# Fitting an antibody around a thioredoxin tryptophan

A tryptophan beside the active-site cysteines is the landmark of this site on bacterial thioredoxin. The binder is an antibody Fv with a heavy chain (HC) and a light chain (LC), each numbered sequentially. All structures and binding effects here are computed, not measured, and may be mistaken.

Target: MSDGKATVSVTDDSFSDDVLSSSTPVLVDFWATWCGPCKMVAPVLEEIATEKAGQLTVAKIDVDANPATARDFQVVSIPTMILFKDGAPVKRIVGAKGKAALLRELADVV

Starting binder: VH: QITLKESGPTLVKPTQTLTLTCTVSGFSDANYMDNWIRQPPGKALEWLGVIASSDLIYYNAAFMSRLTITKDNSKNQVVLTMNNMDPVDTATYYCARRIFYPDGEFKAYWGQGTLVTVSS VL: DIQMTQSPSSLSASVGDRVTITCKASQDIGDDLAWYQQKPGKAPKLLIYDASSRATGVPDRFSGSGYGTDFTFTISSLQPEDIATYFCQQYFTPPFTFGQGTKLEIK

Co-folded model of the target and the binder:
């Protein structure tokens, strides 16, 4: 059953398979339900996920439900987006950004 | 269903460290944030800091050099430590839990508060 | 940091009057705004969350509206038990700042 979203949800348990082992770059959004700026960036991430399908996967991880991954990657504020390529973090974007700003940050990697 | 109670000393001398413990009773499997808030007598509420169920911590910048918030999940406790107390820090200190239910319902639970007096 | 500015700082009204209190955020906070009632010697009590949703058990004379930066709290018909100080709080992003409060008295 599809919920119509281009972004995918990942968990502490699925992170290695869905992010670290991915054949495409994965932009991981660290978020929580209480985070106002996270809610404002979510539709921007859906747009990017749609436009970059096949070139970039956009994943979301709820840090309250999945604290181990946030800890492992030293996420100390949200939203934080980390771009993973070939199993390694290659770019960290801290704070909410508009679509143009996010695309500029990603341009040299995707 | 959720209750919170602040405990700790009610009188502290200047320069001493205040430690307050918030004990949370009741059950919820929803995500939450535990806030520390204070109110000087006759004045507005001041937000001090928060620890989320994810262990993310945010502090009010005006206090962050003196504040530490920790939690002890085995005792259902959230602990505030505030160094170098001054008479201007005299206030009623509250802990408060904001609970985020999946259906979007919002709940905020406050402790009764504890007055901490800072004087010689 | 997001500053929350309430007005008025105090007001006096008669039983049955419509009371309106405003809160202005220094930046867009969406609807992440709560209104609290605080009586002397007591912890604040949540009345309104998400700018316009009444908390469970709150009488329907209490209401809120607004989005973005400008928010309004209304008591449609003031009752004697509504004597209190009212605070707004934003919870869009930490620090989750409070307004200065509005002290409400009955004539």
């Amino acid at each position: 059953m599809s919920d119509g979203k281009a972004t995918v949800s990942v968990t502490d348990d699925s992170f290695s398979d869905d992010v670290l082992s991915s054949s495409t770059p994965v932009l991981v959004d660290f978020w929580a339900t209480w985070c106002g700026p996270c809610k404002m960036v979510a539709p921007v991430l859906e747009e990017i996920a749609t436009e970059k399908a096949g070139q970039l996967t956009v994943a979301k991880i709820d840090v309250d439900a999945n604290p181990a991954t946030a800890r492992d990657f030293q996420v100390v504020s949200i939203p934080t987006m980390i771009l993973f390529k070939d199993g390694a973090p290659v770019k960290r974007i801290v704070g909410a950004k508009g679509k143009a700003a996010l695309l500029r940050e990603l341009a040299d990697v995707v | 269903q959720i209750t919170l109670k602040e405990s700790g000393p009610t009188l502290v001398k200047p320069t001493q460290t205040l430690t307050l413990t918030c004990t949370v009773s009741g059950f919820s499997d929803a995500n939450y944030m535990d806030n520390w808030i204070r109110q000087p007598p006759g004045k507005a509420l001041e937000w001090l800091g928060v620890i989320a169920s994810s262990d993310l911590i945010y502090y009010n910048a005006a206090f962050m050099s003196r504040l530490t918030i920790t939690k002890d999940n085995s005792k259902n406790q959230v602990v505030l430590t505030m160094n170098n107390m001054d008479p201007v820090d005299t206030a009623t200190y509250y802990c408060a839990r904001r609970i985020f239910y999946p259906d979007g319902e919002f709940k905020a639970y406050w402790g009764q508060g504890t007055l901490v007096t800072v004087s010689s | 940091d997001i500053q929350m500015t309430q007005s008025p700082s105090s007001l006096s009204a008669s039983v049955g009057d419509r009371v309106t209190i405003t809160c202005k955020a220094s930046q867009d906070i969406g609807d992440d705004l709560a209104w609290y009632q605080q009586k002397p010697g007591k912890a604040p009590k949540l009345l309104i969350y998400d700018a316009s949703s009444r908390a469970t058990g709150v009488p329907d004379r209490f209401s809120g509206s607004g989005y973005g930066t400008d928010f309004t709290f209304t008591i449609s018909s003031l009752q004697p038990e509504d004597i209190a100080t009212y605070f707004c709080q934003q919870y869009f992003t930490p620090p989750f700042t409070f307004g200065q409060g509005t002290k409400l008295e009955i004539k």

At the start, HC M33, A52, L56, Y58 and F100 surround target W34, while HC N31, S53 and S54 meet target D64. The LC reaches a target helix at G36, P37, K39 and M40. Each mutant is made from and compared with the template, the best design so far.

## Mutant 1

How does L to W at HC position 56 change affinity for the target?

Prediction: It probably lowers it sharply. In CDR-H2, L56 rests against target W34, V76 and I78. With tryptophan there is no reliable model of the complex, which suggests that the double ring is too large for this nonpolar patch.

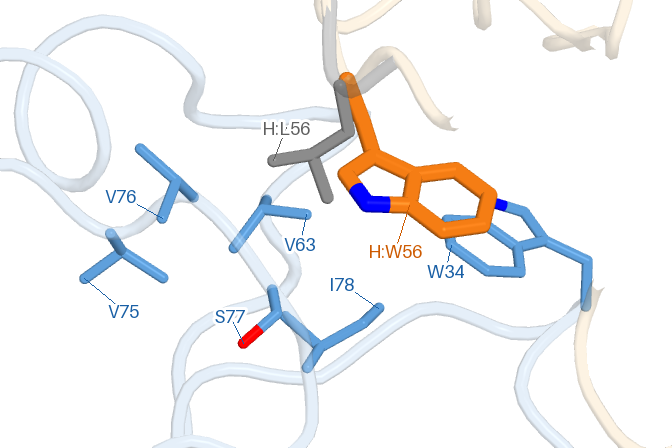
L (gray) to W (orange) at HC position 56, overlaid on the template's pose, with target residues including W34, V76 and I78 in blue. In every panel, a dashed line is a polar contact in that particular model; the text counts only contacts that most of the models share.

## Mutant 2

Can M to L at HC position 33 be regarded as beneficial for engaging the target?

Prediction: Yes, a benefit is expected, and this becomes the template. Both side chains reach from CDR-H1 to target W34. Leucine is similarly nonpolar but less flexible, so it may offer the ring a steadier surface.

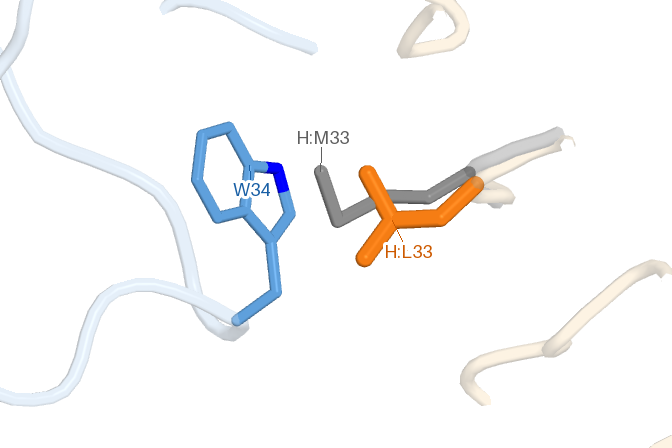
M to L at HC position 33, with target W34.

## Mutant 3

What happens to binding if we go with A to W at HC position 52?

Prediction: Modelled binding gets much weaker. The methyl group of A52, in CDR-H2, lies directly against target W34. The mutant cannot be placed with confidence, probably because there is no room for a second tryptophan.

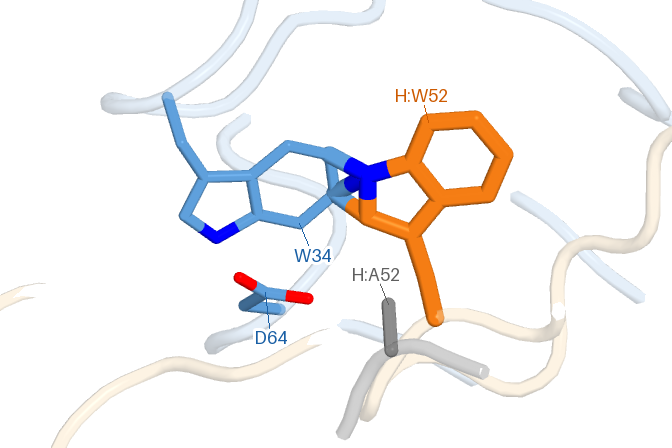
A to W at HC position 52, with target W34 and D64.

## Mutant 4

True or false: T to L at LC position 93 would boost affinity.

Prediction: False; computed affinity goes down. This CDR-L3 residue touches target P37 before and after, so the contacts do not explain the loss. A more hydrophobic neighbour for proline is not automatically a better one.

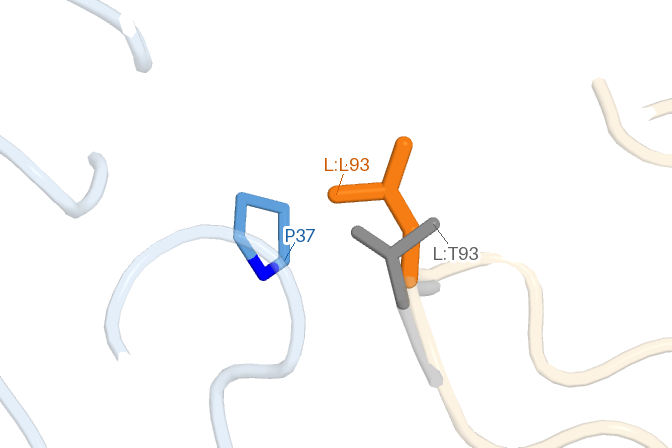
T to L at LC position 93, with target P37.

## Mutant 5

Is S to K at HC position 53 worth making?

Prediction: Probably, yes. A gain in binding is predicted, and K53 joins the template. In CDR-H2, S53 hydrogen-bonds to target D64 in the starting design but only grazes it in the current template. Lysine also just brushes D64, so the gain may come from attraction between opposite charges, although no salt bridge appears.

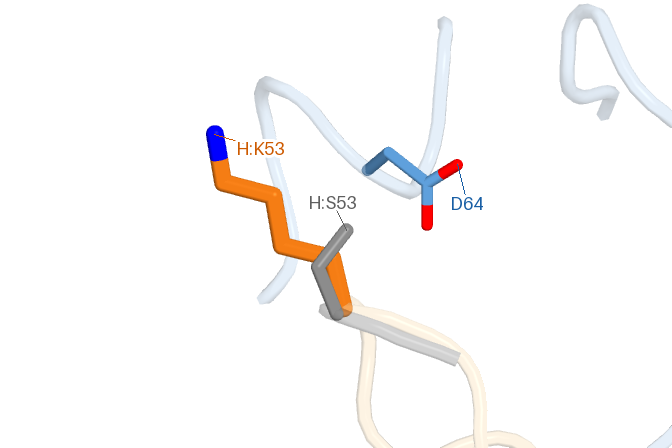
S to K at HC position 53, with target D64.

## Mutant 6

How does N to S at HC position 31 change affinity?

Prediction: It probably raises it, and the mutation is carried forward. In CDR-H1, N31 simply leans on target D64, whereas serine keeps that contact and adds a hydrogen bond. The shorter side chain seems to put its hydroxyl at a suitable distance.

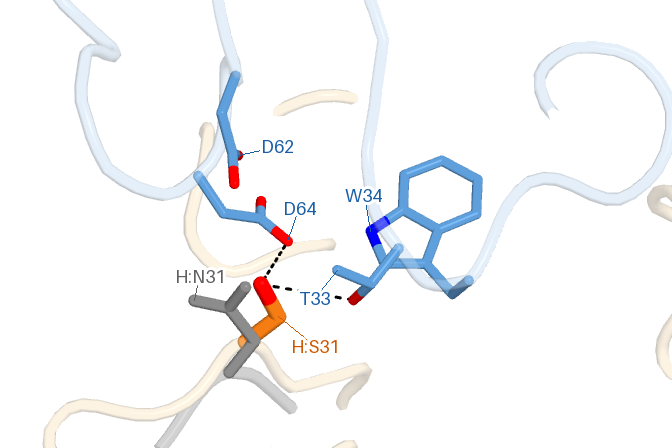
N to S at HC position 31, with target T33, W34, D62 and D64.

## Mutant 7

Can three HC mutations together be considered beneficial: S to R at position 31, A to S at position 52 and D to W at position 55?

Prediction: No, the set is expected to be detrimental. HC R31 gains a salt bridge to target D62 but lacks serine's hydrogen bond to target D64, and HC K53 loses its contact with D64. HC S52 still touches target W34, while HC position 55 has no lasting contact either way. The losses at D64 may outweigh the new bridge, but the three effects cannot be separated.

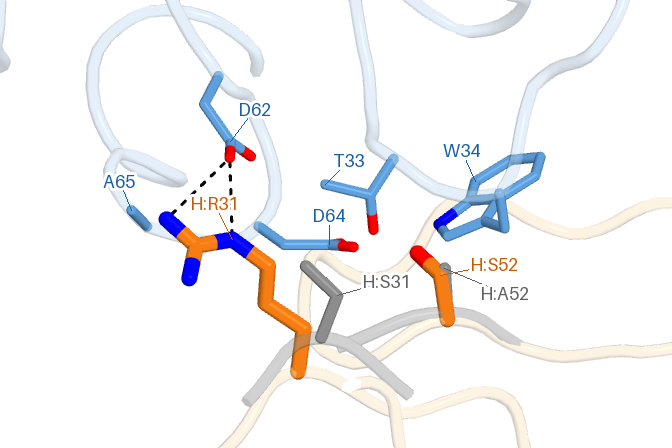
S to R at HC position 31 and A to S at HC position 52, with target residues including W34, D62 and D64.

## Mutant 8

What happens to binding with L to D at HC position 33?

Prediction: It is expected to weaken greatly. L33 lies against target W34, and with aspartate no convincing complex emerges. Burying a charge beside the ring would probably strip away its water with little in return.

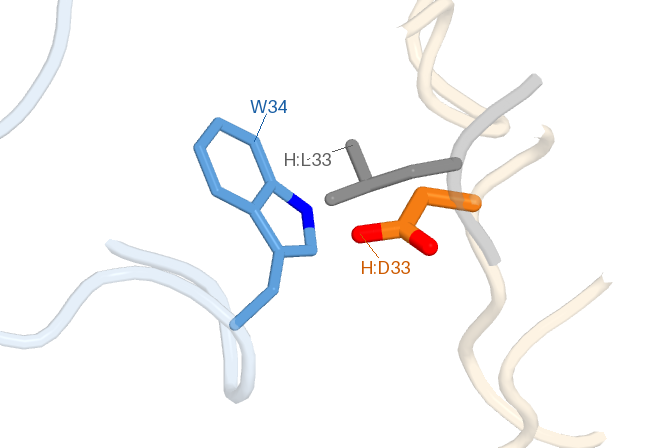
L to D at HC position 33, with target W34.

## Mutant 9

True or false: combining A to K at HC position 52, F to M at HC position 100 and D to I at LC position 28 would boost affinity.

Prediction: False; modelled affinity falls steeply. In the template, HC A52 and F100 (CDR-H3) both meet target W34, while LC D28 (CDR-L1) skims target M40. The mutant's placement is uncertain. Crowding at HC position 52 would agree with mutant 3, though the other mutations may contribute.

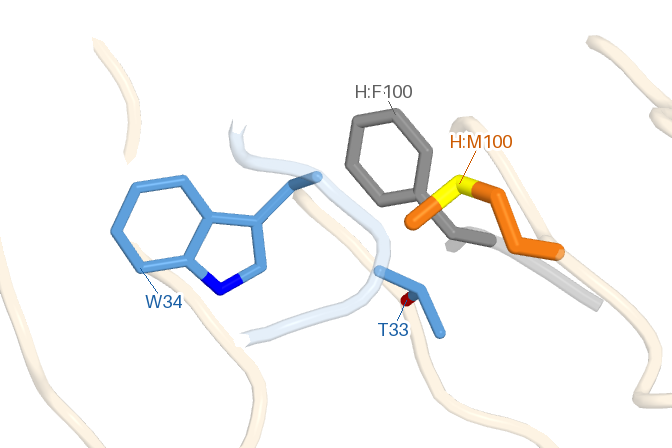
F to M at HC position 100, with target T33 and W34.

## Mutant 10

Consider L to K at position 33, D to N at position 55 and L to K at position 56, all in the HC. Are they worth it?

Prediction: Probably not; binding is predicted to fall heavily. D55 has no regular target partner, but both leucines touch target W34, and L56 also reaches target V76 and I78. No dependable bound arrangement remains. Two charges on a nonpolar surface are a plausible cause, although neither is tested alone.

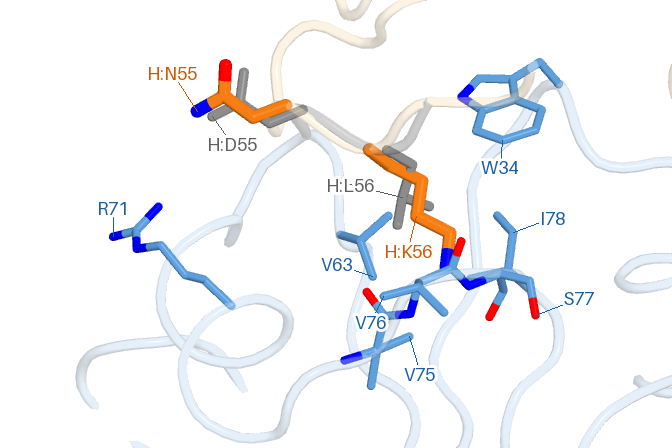
L to K at HC position 56 and D to N at HC position 55, overlaid on the template's pose, with target residues including W34, R71, V76 and I78.

## Mutant 11

How does K to H at HC position 53 change affinity?

Prediction: It probably lowers it substantially. Histidine touches target D64 as lysine does, but the binder shifts on the target. A short, mostly uncharged ring may be a poor substitute for a flexible, positive side chain near this acid.

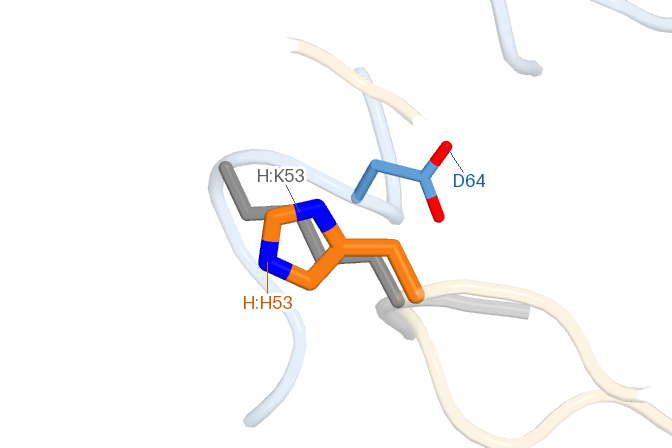
K to H at HC position 53, with target D64.

## Mutant 12

Can I to V at HC position 57, Y to R at HC position 58 and F to V at LC position 92 be regarded as jointly beneficial?

Prediction: No, they are computed to be highly detrimental. HC I57 makes no persistent contact, but HC Y58 lies against target W34 and S77 and hydrogen-bonds to the backbone of target I78. LC F92 covers target G36, P37 and M40, with a hydrogen bond between its backbone and that of G36. The mutant has no trustworthy pose, perhaps because it loses two broad aromatic surfaces at once.

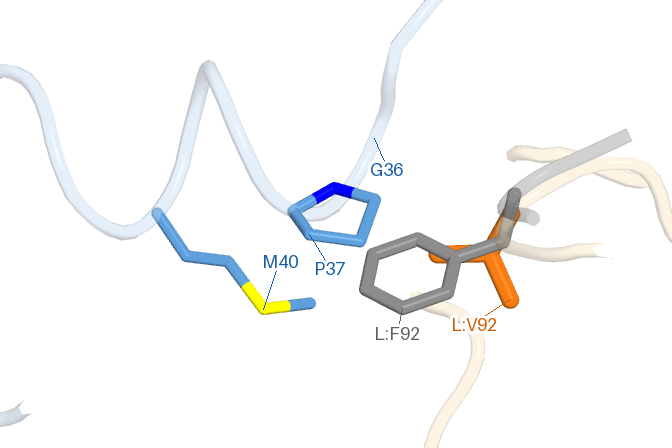
F to V at LC position 92, with target G36, P37 and M40.

## Mutant 13

What happens to binding if the HC takes L to W at position 33, S to F at position 54 and F to W at position 100?

Prediction: Computed binding becomes far weaker. HC L33 and F100 adjoin target W34. HC S54, in CDR-H2, nestles against target V63 and D64, hydrogen-bonding to D64 through both backbone and side chain. All three mutations add bulk, and one removes a hydroxyl. Either effect could explain why no clear binding mode is found.

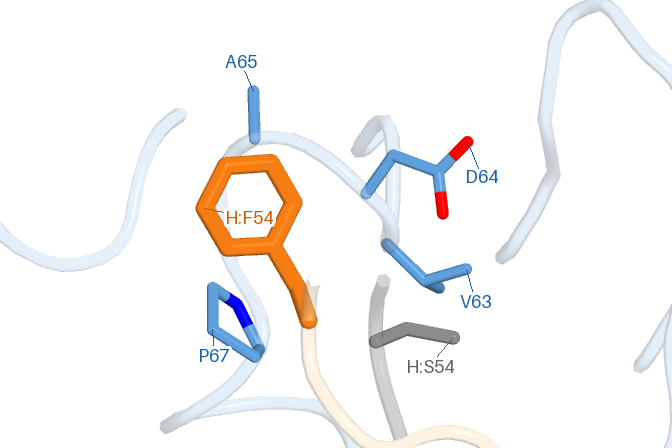
S to F at HC position 54, with target V63, D64, A65 and P67.

## Mutant 14

True or false: K to F at HC position 53 would raise affinity.

Prediction: False; expected affinity drops a long way. Phenylalanine keeps the contact with target D64 but offers neither a charge nor a side-chain hydrogen bond. Together with serine and histidine, it suggests that this position favors positive charge and accommodates rings poorly.

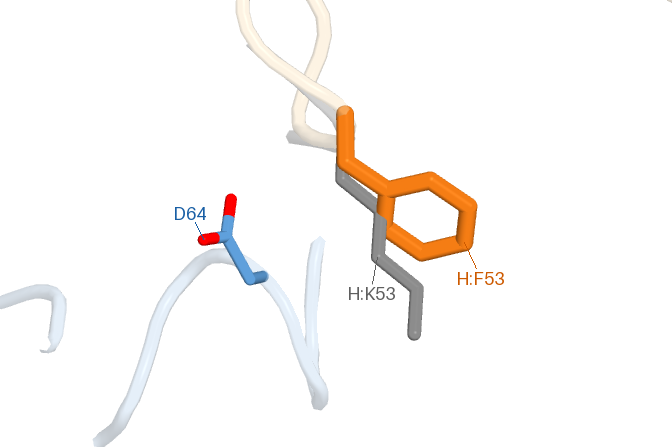
K to F at HC position 53, with target D64.

## Mutant 15

Would S to T at LC position 53 be worthwhile?

Prediction: Not for binding; little change is expected, and the template keeps serine. Neither residue at this CDR-L2 position is in sustained contact with the target, so the extra methyl group probably has little to act on.

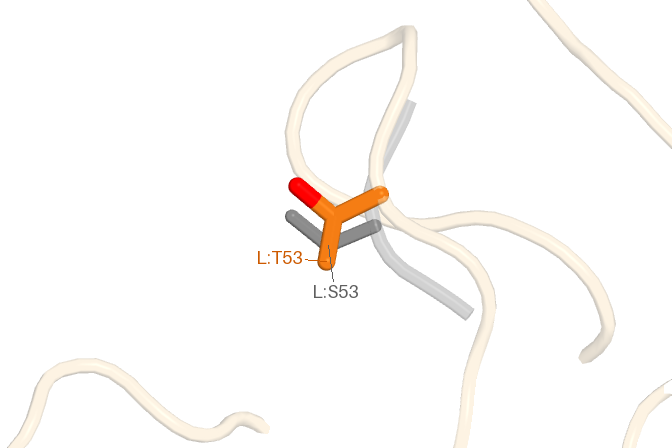
S to T at LC position 53, with no target residue near enough to show.

## Mutant 16

How does affinity change with R to M at HC position 98, T to E at LC position 93 and F to Y at LC position 96?

Prediction: It probably rises, and all three enter the template. In CDR-L3, E93 keeps threonine's contact with target P37, and Y96 gains a light touch on target W34. HC position 98, in CDR-H3, has no stable target contact before or after. These small differences do not clearly explain the gain, and no single mutation can take the credit.

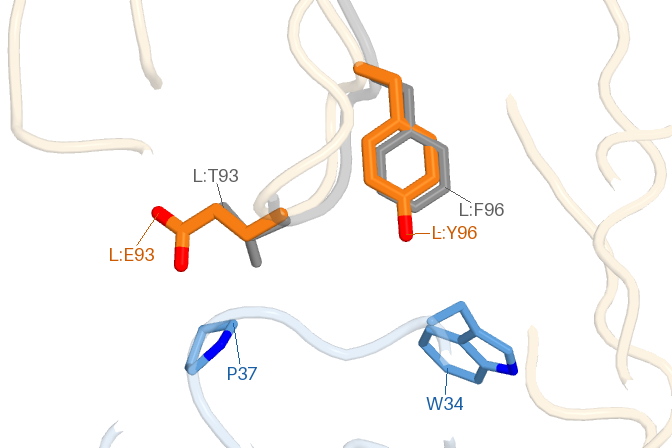
T to E at LC position 93 and F to Y at LC position 96, with target W34 and P37.

## What this target wants from a binder

Mutant 16 is the best design overall, with far better predicted binding than the start. It carries HC S31, L33, K53 and M98, together with LC E93 and Y96, and its interface is modelled with confidence.

Final binder: VH: QITLKESGPTLVKPTQTLTLTCTVSGFSDASYLDNWIRQPPGKALEWLGVIAKSDLIYYNAAFMSRLTITKDNSKNQVVLTMNNMDPVDTATYYCARMIFYPDGEFKAYWGQGTLVTVSS VL: DIQMTQSPSSLSASVGDRVTITCKASQDIGDDLAWYQQKPGKAPKLLIYDASSRATGVPDRFSGSGYGTDFTFTISSLQPEDIATYFCQQYFEPPYTFGQGTKLEIK

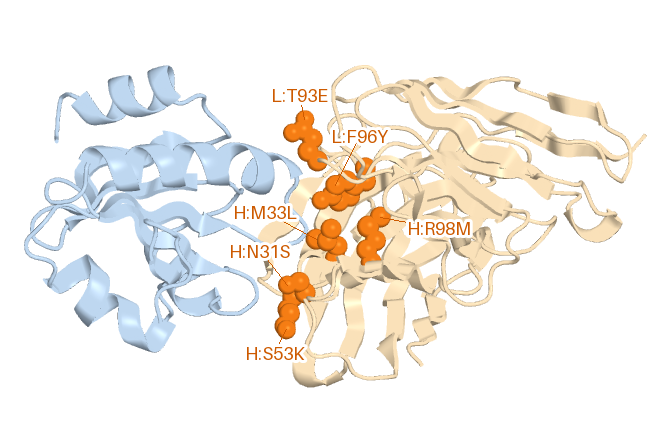
The final complex, with the target pale blue, the binder pale orange and side chains that differ from the start as orange spheres.

Around target W34, the predictions favor a close, largely nonpolar fit: leucine at HC positions 33 and 56, and small alanine at HC position 52. Aromatic HC Y58 and F100 complete the enclosure, although they are only tested in combinations.

Around target D64, they favor small hydrogen-bond donors and a nearby positive charge. HC S31 and S54 supply the bonds, with S31 also bonding to target T33 in the final model, and HC K53 supplies the charge.

Along the target helix, the best model keeps LC F92 over G36, P37 and M40, and a salt bridge from LC D32 to target K39. LC E93, against target P37, is supported only as a set with LC Y96 and HC M98.

The predictions argue against tryptophan at HC position 52 or 56, aspartate at HC position 33, histidine or phenylalanine at HC position 53, and leucine at LC position 93. More broadly, they favor keeping extra bulk and charge out of the pocket around target W34 while giving target D64 polar partners.